# Nanobody swaps against a Streptomyces STAS domain-containing protein

The target is a STAS domain-containing protein from Streptomyces.

Target sequence: MTLRVGGEIDLDTAPVLEAEIYAWLRCPPVAVTVDLSSVTFIDCSGLNSLLRSHARAAREHTTVRIGPVSATMDRFLTLVCAMHPLPDDLFQNHGQPVPATAPALLALSIT

Starting nanobody, numbered sequentially along its chain: QVQLVESGGGLVQAGGSLRLSCAASGSSVRNLLVGWYRQAPGKQREVVATSLSGDFTDYADSVKGRFTISRDNDKNTVDLQMNNLKPEDTADYYCRAIWFGRHGGYSDYWGQGTQVTVSS

Backbone model:
Amino acid sequence: MTLRVGGEIDLDTAPVLEAEIYAWLRCPPVAVTVDLSSVTFIDCSGLNSLLRSHARAAREHTTVRIGPVSATMDRFLTLVCAMHPLPDDLFQNHGQPVPATAPALLALSIT
Amino acid sequence: QVQLVESGGGLVQAGGSLRLSCAASGSSVRNLLVGWYRQAPGKQREVVATSLSGDFTDYADSVKGRFTISRDNDKNTVDLQMNNLKPEDTADYYCRAIWFGRHGGYSDYWGQGTQVTVSS
């Protein structure tokens, strides 16, 4: 399933995102792709929530992966990756951009 | 403007311990991506440990199991506990922080460093 996220992911909003992802990881767990193409801001609190969700999914024998990203998100991740390694399997996109025009099964806007 | 001040360096015998501290001002450490780096004489600066926050830390292979990076939000510090020190740990140690702006900008800050000397 694809969870669409828009707006800002920070200390105040990241718990809402994490709770929504965790709901899809319970009985039965579902593989989640997080579409970040509408994210306008993220900080370490937001990234830490995504990393916790990714680790939790592995324990539930499923996946949480980052799909499309906004330009803001791409710049943030590039800078973080230059300083702090991220798990190799965190990202769904393998270098071939695919237009993300299909409707999401579930959308979440975080402001 | 973020400012970083390192402390805790000194001379220690091999097998000993030191605790380095990076005091931040101008921003809460919870908003910063922080790392400890070191530079031995005649060598390139290398990463020692990084912290995104709480549970997400990373270490150079040469220090894993001996060094621990930690945060103290009350003191606004990021510390490096160094145990079982070896002569090859002798270097200048630097704190680095990245601050992320809401409009896509970022700022990269370095402290002035603290010297660690490990004698055999």
């Amino acid at each position: 399933m694809t969870l669409r996220v828009g707006g800002e992911i920070d200390l105040d909003t990241a718990p809402v995102l994490e709770a929504e992802i965790y709901a899809w990881l319970r009985c039965p767990p579902v593989a989640v792709t997080v579409d970040l193409s509408s994210v306008t801001f993220i900080d370490c609190s937001g990234l830490n929530s995504l990393l916790r969700s990714h680790a939790r999914a592995a324990r539930e024998h499923t996946t949480v992966r980052i799909g499309p990203v906004s330009a803001t998100m791409d710049r943030f991740l590039t800078l973080v990756c230059a300083m702090h390694p991220l798990p190799d399997d965190l990202f769904q996109n393998h270098g071939q951009p695919v237009p993300a025009t299909a409707p999401a099964l579930l959308a979440l806007s975080i402001t | 403007q973020v400012q970083l001040v390192e402390s805790g360096g000194g001379l220690v015998q091999a097998g000993g311990s030191l605790r380095l501290s990076c005091a931040a001002s101008g921003s809460s450490v919870r908003n910063l991506l922080v790392g400890w780096y070191r530079q031995a004489p005649g060598k390139q600066r290398e990463v020692v440990a990084t912290s995104l926050s709480g549970d997400f830390t990373d270490y150079a292979d040469s220090v894993k199991g001996r060094f621990t990076i930690s945060r103290d939000n009350d003191k606004n510090t990021v510390d490096l506990q160094m145990n079982n020190l070896k002569p090859e740990d002798t270097a200048d140690y630097y704190c680095r922080a990245i601050w992320f702006g809401r409009h896509g900008g970022y700022s990269d800050y370095w402290g002035q460093g603290t010297q660690v000397t490990v004698s055999s």

All structures and binding changes here are computational predictions, not experimental observations.

## 1. V34->A

Against the starting design, V34->A likely ties on binding. Valine and alanine both only graze target M83 from CDR1, so trimming this side chain probably costs little. Elsewhere, binder I98 settles against target M83, while binder G104 loses a backbone hydrogen bond to target R75. The starting design stays.

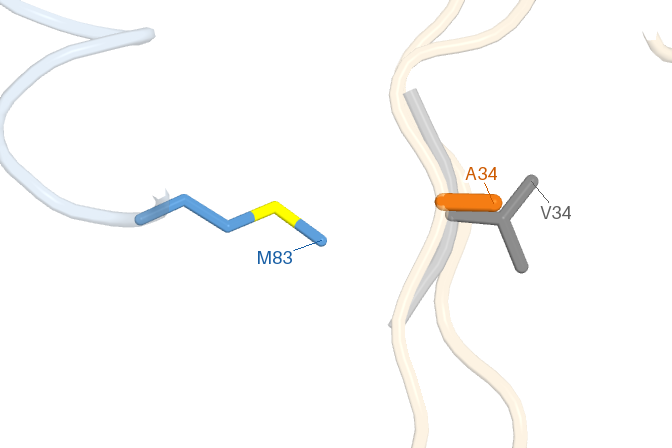
V34->A near target M83, with the old side chain gray, the new one orange and target residues blue. Here and below, any dashes link polar atoms that lie close in one sampled model; some don't hold up in repeat predictions, and the text doesn't count them.

## 2. L52->F, F56->Y, G101->D

Under L52->F, F56->Y and G101->D, the interface is predicted to weaken. In CDR2, F52 keeps leucine's contacts with target L47 and H84 and adds C44, N48 and L51. However, Y56 retains only target L51, losing N48 and R52. Position 101 in CDR3 still just brushes target F41. The enlarged CDR2 side chains may compete for space, and the mutant is dropped.

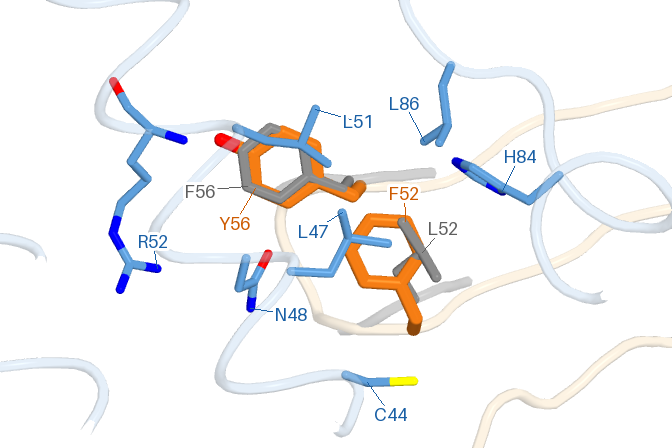
L52->F and F56->Y beside target L47, N48, L51, R52 and H84.

## 3. I98->L

For I98->L, the computed result is a gain in binding over the best design so far. Isoleucine in CDR3 hardly reaches target M83, whereas leucine rests against it. Branching farther from the backbone may suit the flexible, nonpolar methionine. Binder L33 also gains target H84, and binder L52 gains target C44. L98 is carried forward.

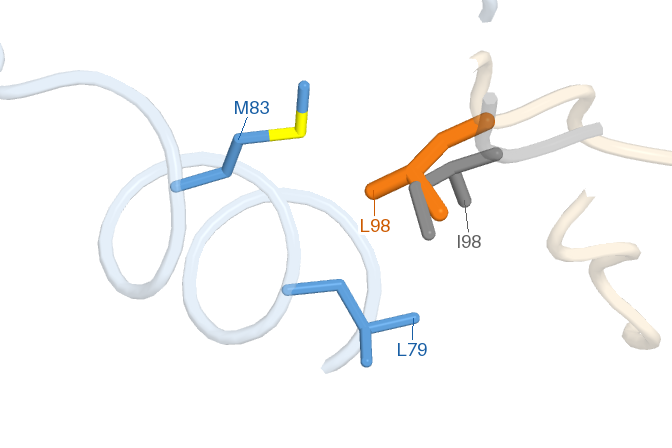
I98->L beside target L79 and M83.

## 4. T50->N, L52->F, S53->A

Against the best design so far, T50->N, L52->F and S53->A likely lose heavily on binding. Before these CDR2 swaps, T50 touches target M83 and hydrogen-bonds to H84, L52 lies against target C44, L47, N48 and H84, and S53 skims target N48. The mutant has no reliable modelled placement, so its contacts cannot identify a cause. It is discarded.

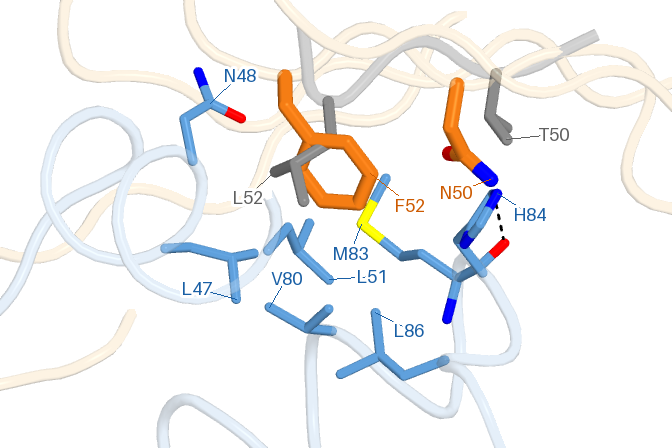
L52->F and T50->N among target L47, N48, M83 and H84.

## 5. L52->Y

Under L52->Y, the interface is expected to become much weaker. Leucine fits between a target helix and the H84 loop, its backbone hydrogen-bonding to target N48. Tyrosine alone is enough to leave the binding arrangement uncertain, suggesting that this spot poorly accommodates a large ring with a polar tip. L52 stays.

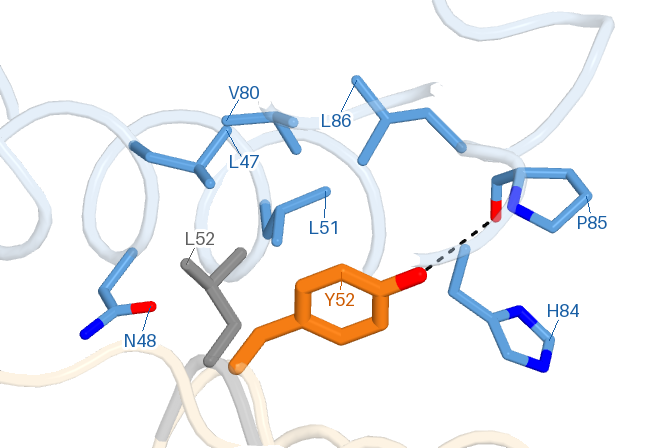
L52->Y among target L47, N48, L51 and H84.

## 6. L33->P, T57->G, F100->I

For L33->P, T57->G and F100->I, the predicted result is a large loss in binding. In CDR1, P33 keeps target M83 but trades V80 and H84 for C44. In CDR3, I100 keeps target F76 but trades C44 and L79 for F41 and D43. Position 57 remains marginal to target H84.

Binder L98 also loses target M83. New hydrogen bonds from binder N31 and S53, to target C44 and N48 respectively, apparently cannot offset the disturbed nonpolar contacts. The swaps are dropped.

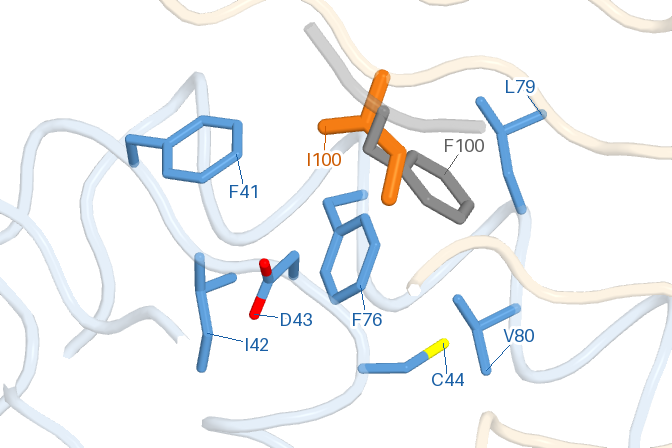
F100->I among target F41, D43, C44, F76 and L79.

## 7. R96->G, L98->R, Y106->I

Against the best design so far, the CDR3 swaps R96->G, L98->R and Y106->I likely lose on binding. Glycine gives up R96's contact with target M83, which binder T50 also loses. R98 still touches target M83 and adds a hydrogen bond to the L79 backbone, while I106 preserves tyrosine's contact with target L79. Thinner coverage of the methionine may explain the loss. None is kept.

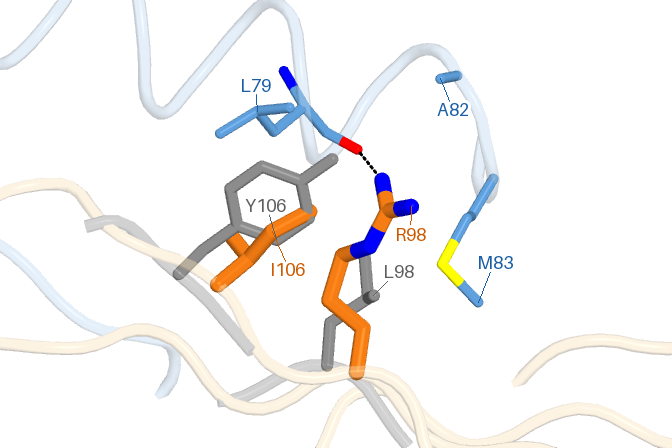
L98->R and Y106->I near target L79, A82 and M83.

## 8. N31->H, L32->R, Y106->K

Under N31->H, L32->R and Y106->K, the modelled interface becomes much weaker. In CDR1, H31 meets target L11 and S45, where asparagine only skirted C44 and S45. Position 32 remains at the fringe of target C44. K106 loses tyrosine's hold on target L79, and its positive charge may be unwelcome near target R75. The mutant is set aside.

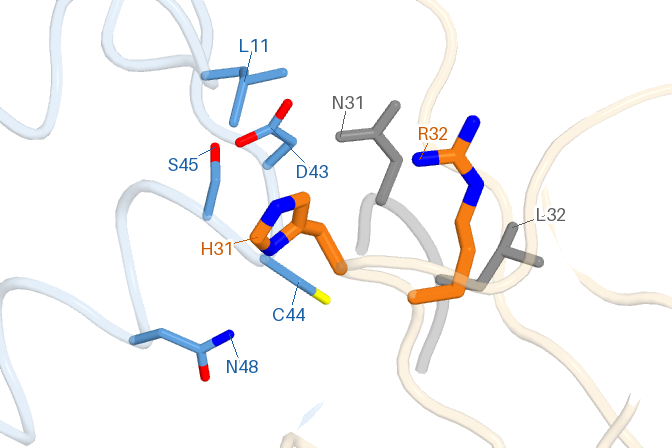
N31->H and L32->R near target L11, C44 and S45.

## 9. R30->L, V34->D, F100->N

For R30->L, V34->D and F100->N, the computed result is a loss in binding. Position 30 loses faint contacts with target C44 and S45, and position 34 with target M83. N100 abandons target C44, F76 and L79, instead touching F41 and hydrogen-bonding to the I42 backbone. Binder L33 and T50 lose target V80 and M83, respectively. Even with further hydrogen bonds from CDR2, polar contacts seem a poor substitute for covering this greasy surface. The swaps are dropped.

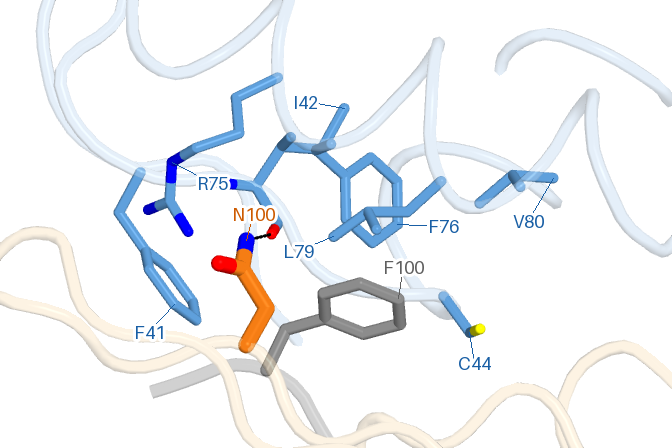
F100->N among target F41, I42, C44, F76 and L79.

## 10. T57->I, R102->L, Y106->D

Against the best design so far, T57->I, R102->L and Y106->D likely lose substantially on binding. Beforehand, T57 grazes target H84, Y106 covers target L79, and R102 in CDR3 touches target F41 and forms salt bridges with E8 and D10. Leucine cannot make those bridges, a plausible cost, but no dependable complex emerges to show it. The mutant is discarded.

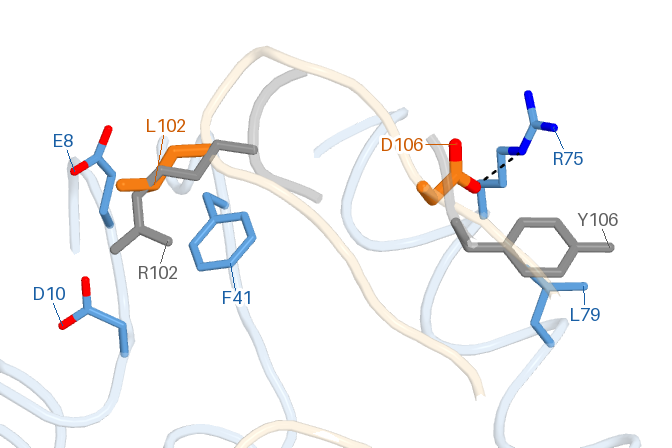
R102->L and Y106->D with target E8, D10, F41, R75 and L79.

## 11. R102->K

Under R102->K, the interface is predicted to be neither stronger nor weaker. Lysine preserves the salt bridges to target E8 and D10 and the contact with F41, and also lies along E8. Either long, positive side chain seems adequate. The best design so far keeps R102.

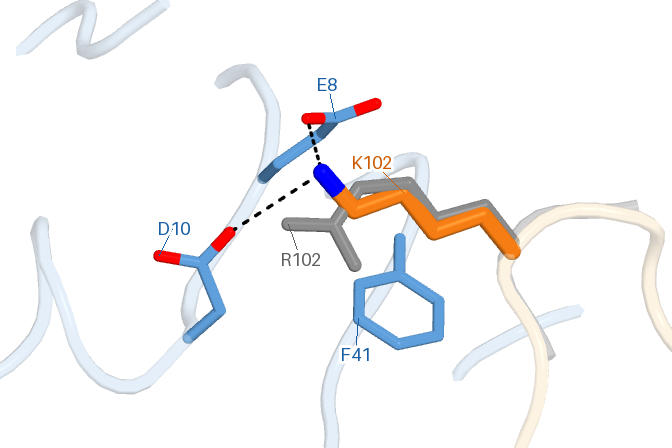
R102->K beside target E8, D10 and F41.

## 12. W99->L, G101->S, Y106->E

For the CDR3 swaps W99->L, G101->S and Y106->E, the predicted result is a gain in binding. Position 99 has no lasting target contact either way, and position 101 still only brushes target F41. E106 retains target L79 and adds a salt bridge to R75, while binder F100 and R102 gain contacts with target D43 and E8, respectively. The new charge pair is a plausible contributor, though untested alone. All three swaps are carried forward.

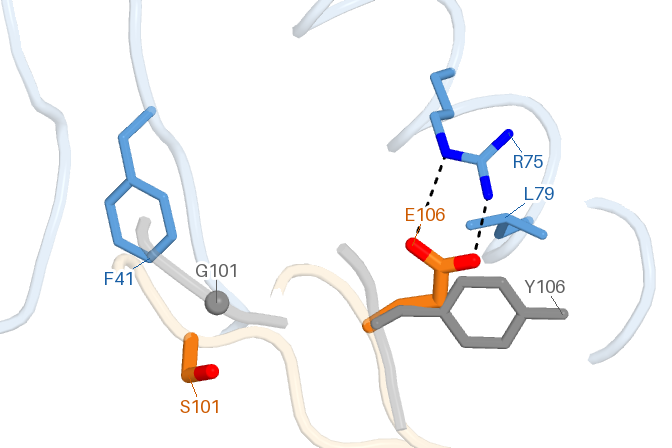
Y106->E and G101->S near target F41, R75 and L79.

## 13. G54->S, D58->N, R102->K

Against the best design so far, G54->S, D58->N and R102->K likely win on binding. In CDR2, position 54 remains without a stable target contact. Where D58 only touched target P85, N58 lies against H84 and P85, hydrogen-bonding to H84 and the P85 backbone. Unlike aspartate, its amide can donate hydrogen bonds.

Binder S53 gains a hydrogen bond to target N48, while K102 keeps target E8 and F41 but loses the D10 bridge. Since lysine alone tied earlier, the CDR2 swaps are the likelier source of the gain. All three are kept.

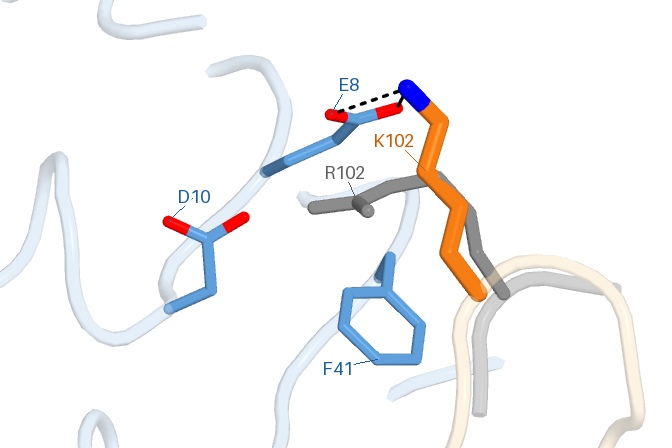
R102->K with target E8, D10 and F41.

## 14. F56->W

Under F56->W, the interface is expected to weaken. Phenylalanine spans target L51 and R52, but tryptophan retains only L51, and binder S53 loses its hydrogen bond to target N48. Tyrosine here also lost target R52, suggesting that larger rings sit less well on this helix. F56 stays.

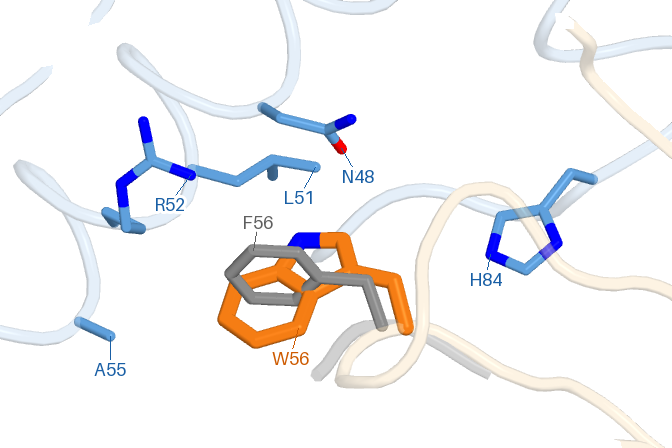
F56->W beside target N48, L51 and R52.

## 15. L33->W, F56->N, R96->E

For L33->W, F56->N and R96->E, the computed result is a large loss in binding. The swaps replace L33 against target V80, M83 and H84, F56 against target L51 and R52, and R96 against target M83. The mutant cannot be placed convincingly, so crowding at 33 and lost nonpolar contact at 56 remain guesses. It is dropped.

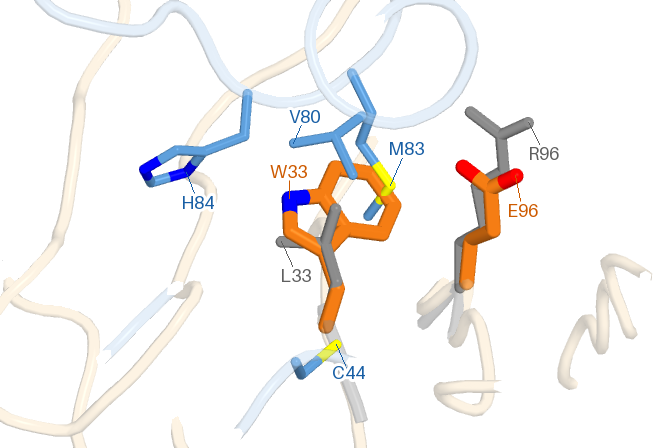
L33->W and R96->E, overlaid on the earlier design's pose, near target V80, M83 and H84.

## 16. L33->Y, G35->S, E106->I

Against the best design so far, L33->Y, G35->S and E106->I likely lose badly on binding. Tyrosine adds bulk where L33 meets target V80, M83 and H84, and serine adds a side chain where G35 skims M83. Isoleucine cannot reproduce E106's salt bridge to target R75. With no trustworthy bound structure, these possible costs cannot be separated. None is kept.

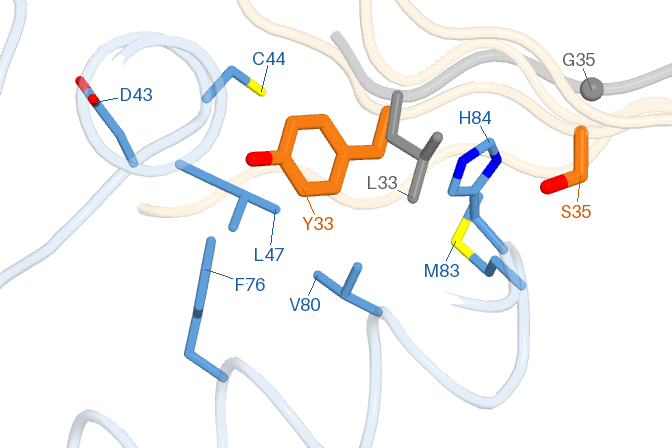
L33->Y and G35->S near target V80, M83 and H84.

## What this target wants

The best design overall is mutant 13, predicted to bind far better than the start through a confidently modelled interface. It carries G54->S, D58->N, I98->L, W99->L, G101->S, R102->K and Y106->E.

Final sequence: QVQLVESGGGLVQAGGSLRLSCAASGSSVRNLLVGWYRQAPGKQREVVATSLSSDFTNYADSVKGRFTISRDNDKNTVDLQMNNLKPEDTADYYCRALLFSKHGGESDYWGQGTQVTVSS

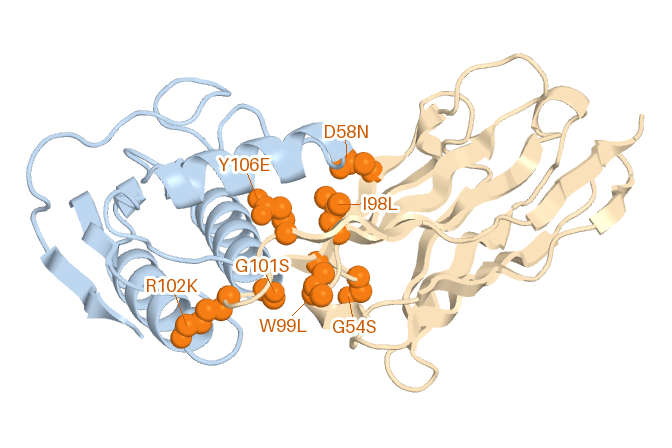
The final complex, with the target pale blue, the binder pale orange and side chains that differ from the start as orange spheres.

The predictions favor close-fitting nonpolar coverage of the target's helices. Binder L33 and L98 surround target M83 with help from T50 and R96, and binder F100 covers target C44, F76, L79 and V80. Along the target's L47 to R52 stretch, the binder does best with leucine at 52 and phenylalanine at 56.

Around that core, the predictions favor matched polar partners: hydrogen bonds from binder T50 and N58 to the target's H84 loop and from binder S53 to target N48, lysine or arginine at 102 facing target E8, and glutamate at 106 facing target R75.

The clearest swaps to avoid are tyrosine at 52 and tryptophan at 56, each predicted to weaken binding alone. Replacing L33 or F100, shrinking R96 and removing the charge at 102 also look unfavorable, though that evidence comes only from combined swaps.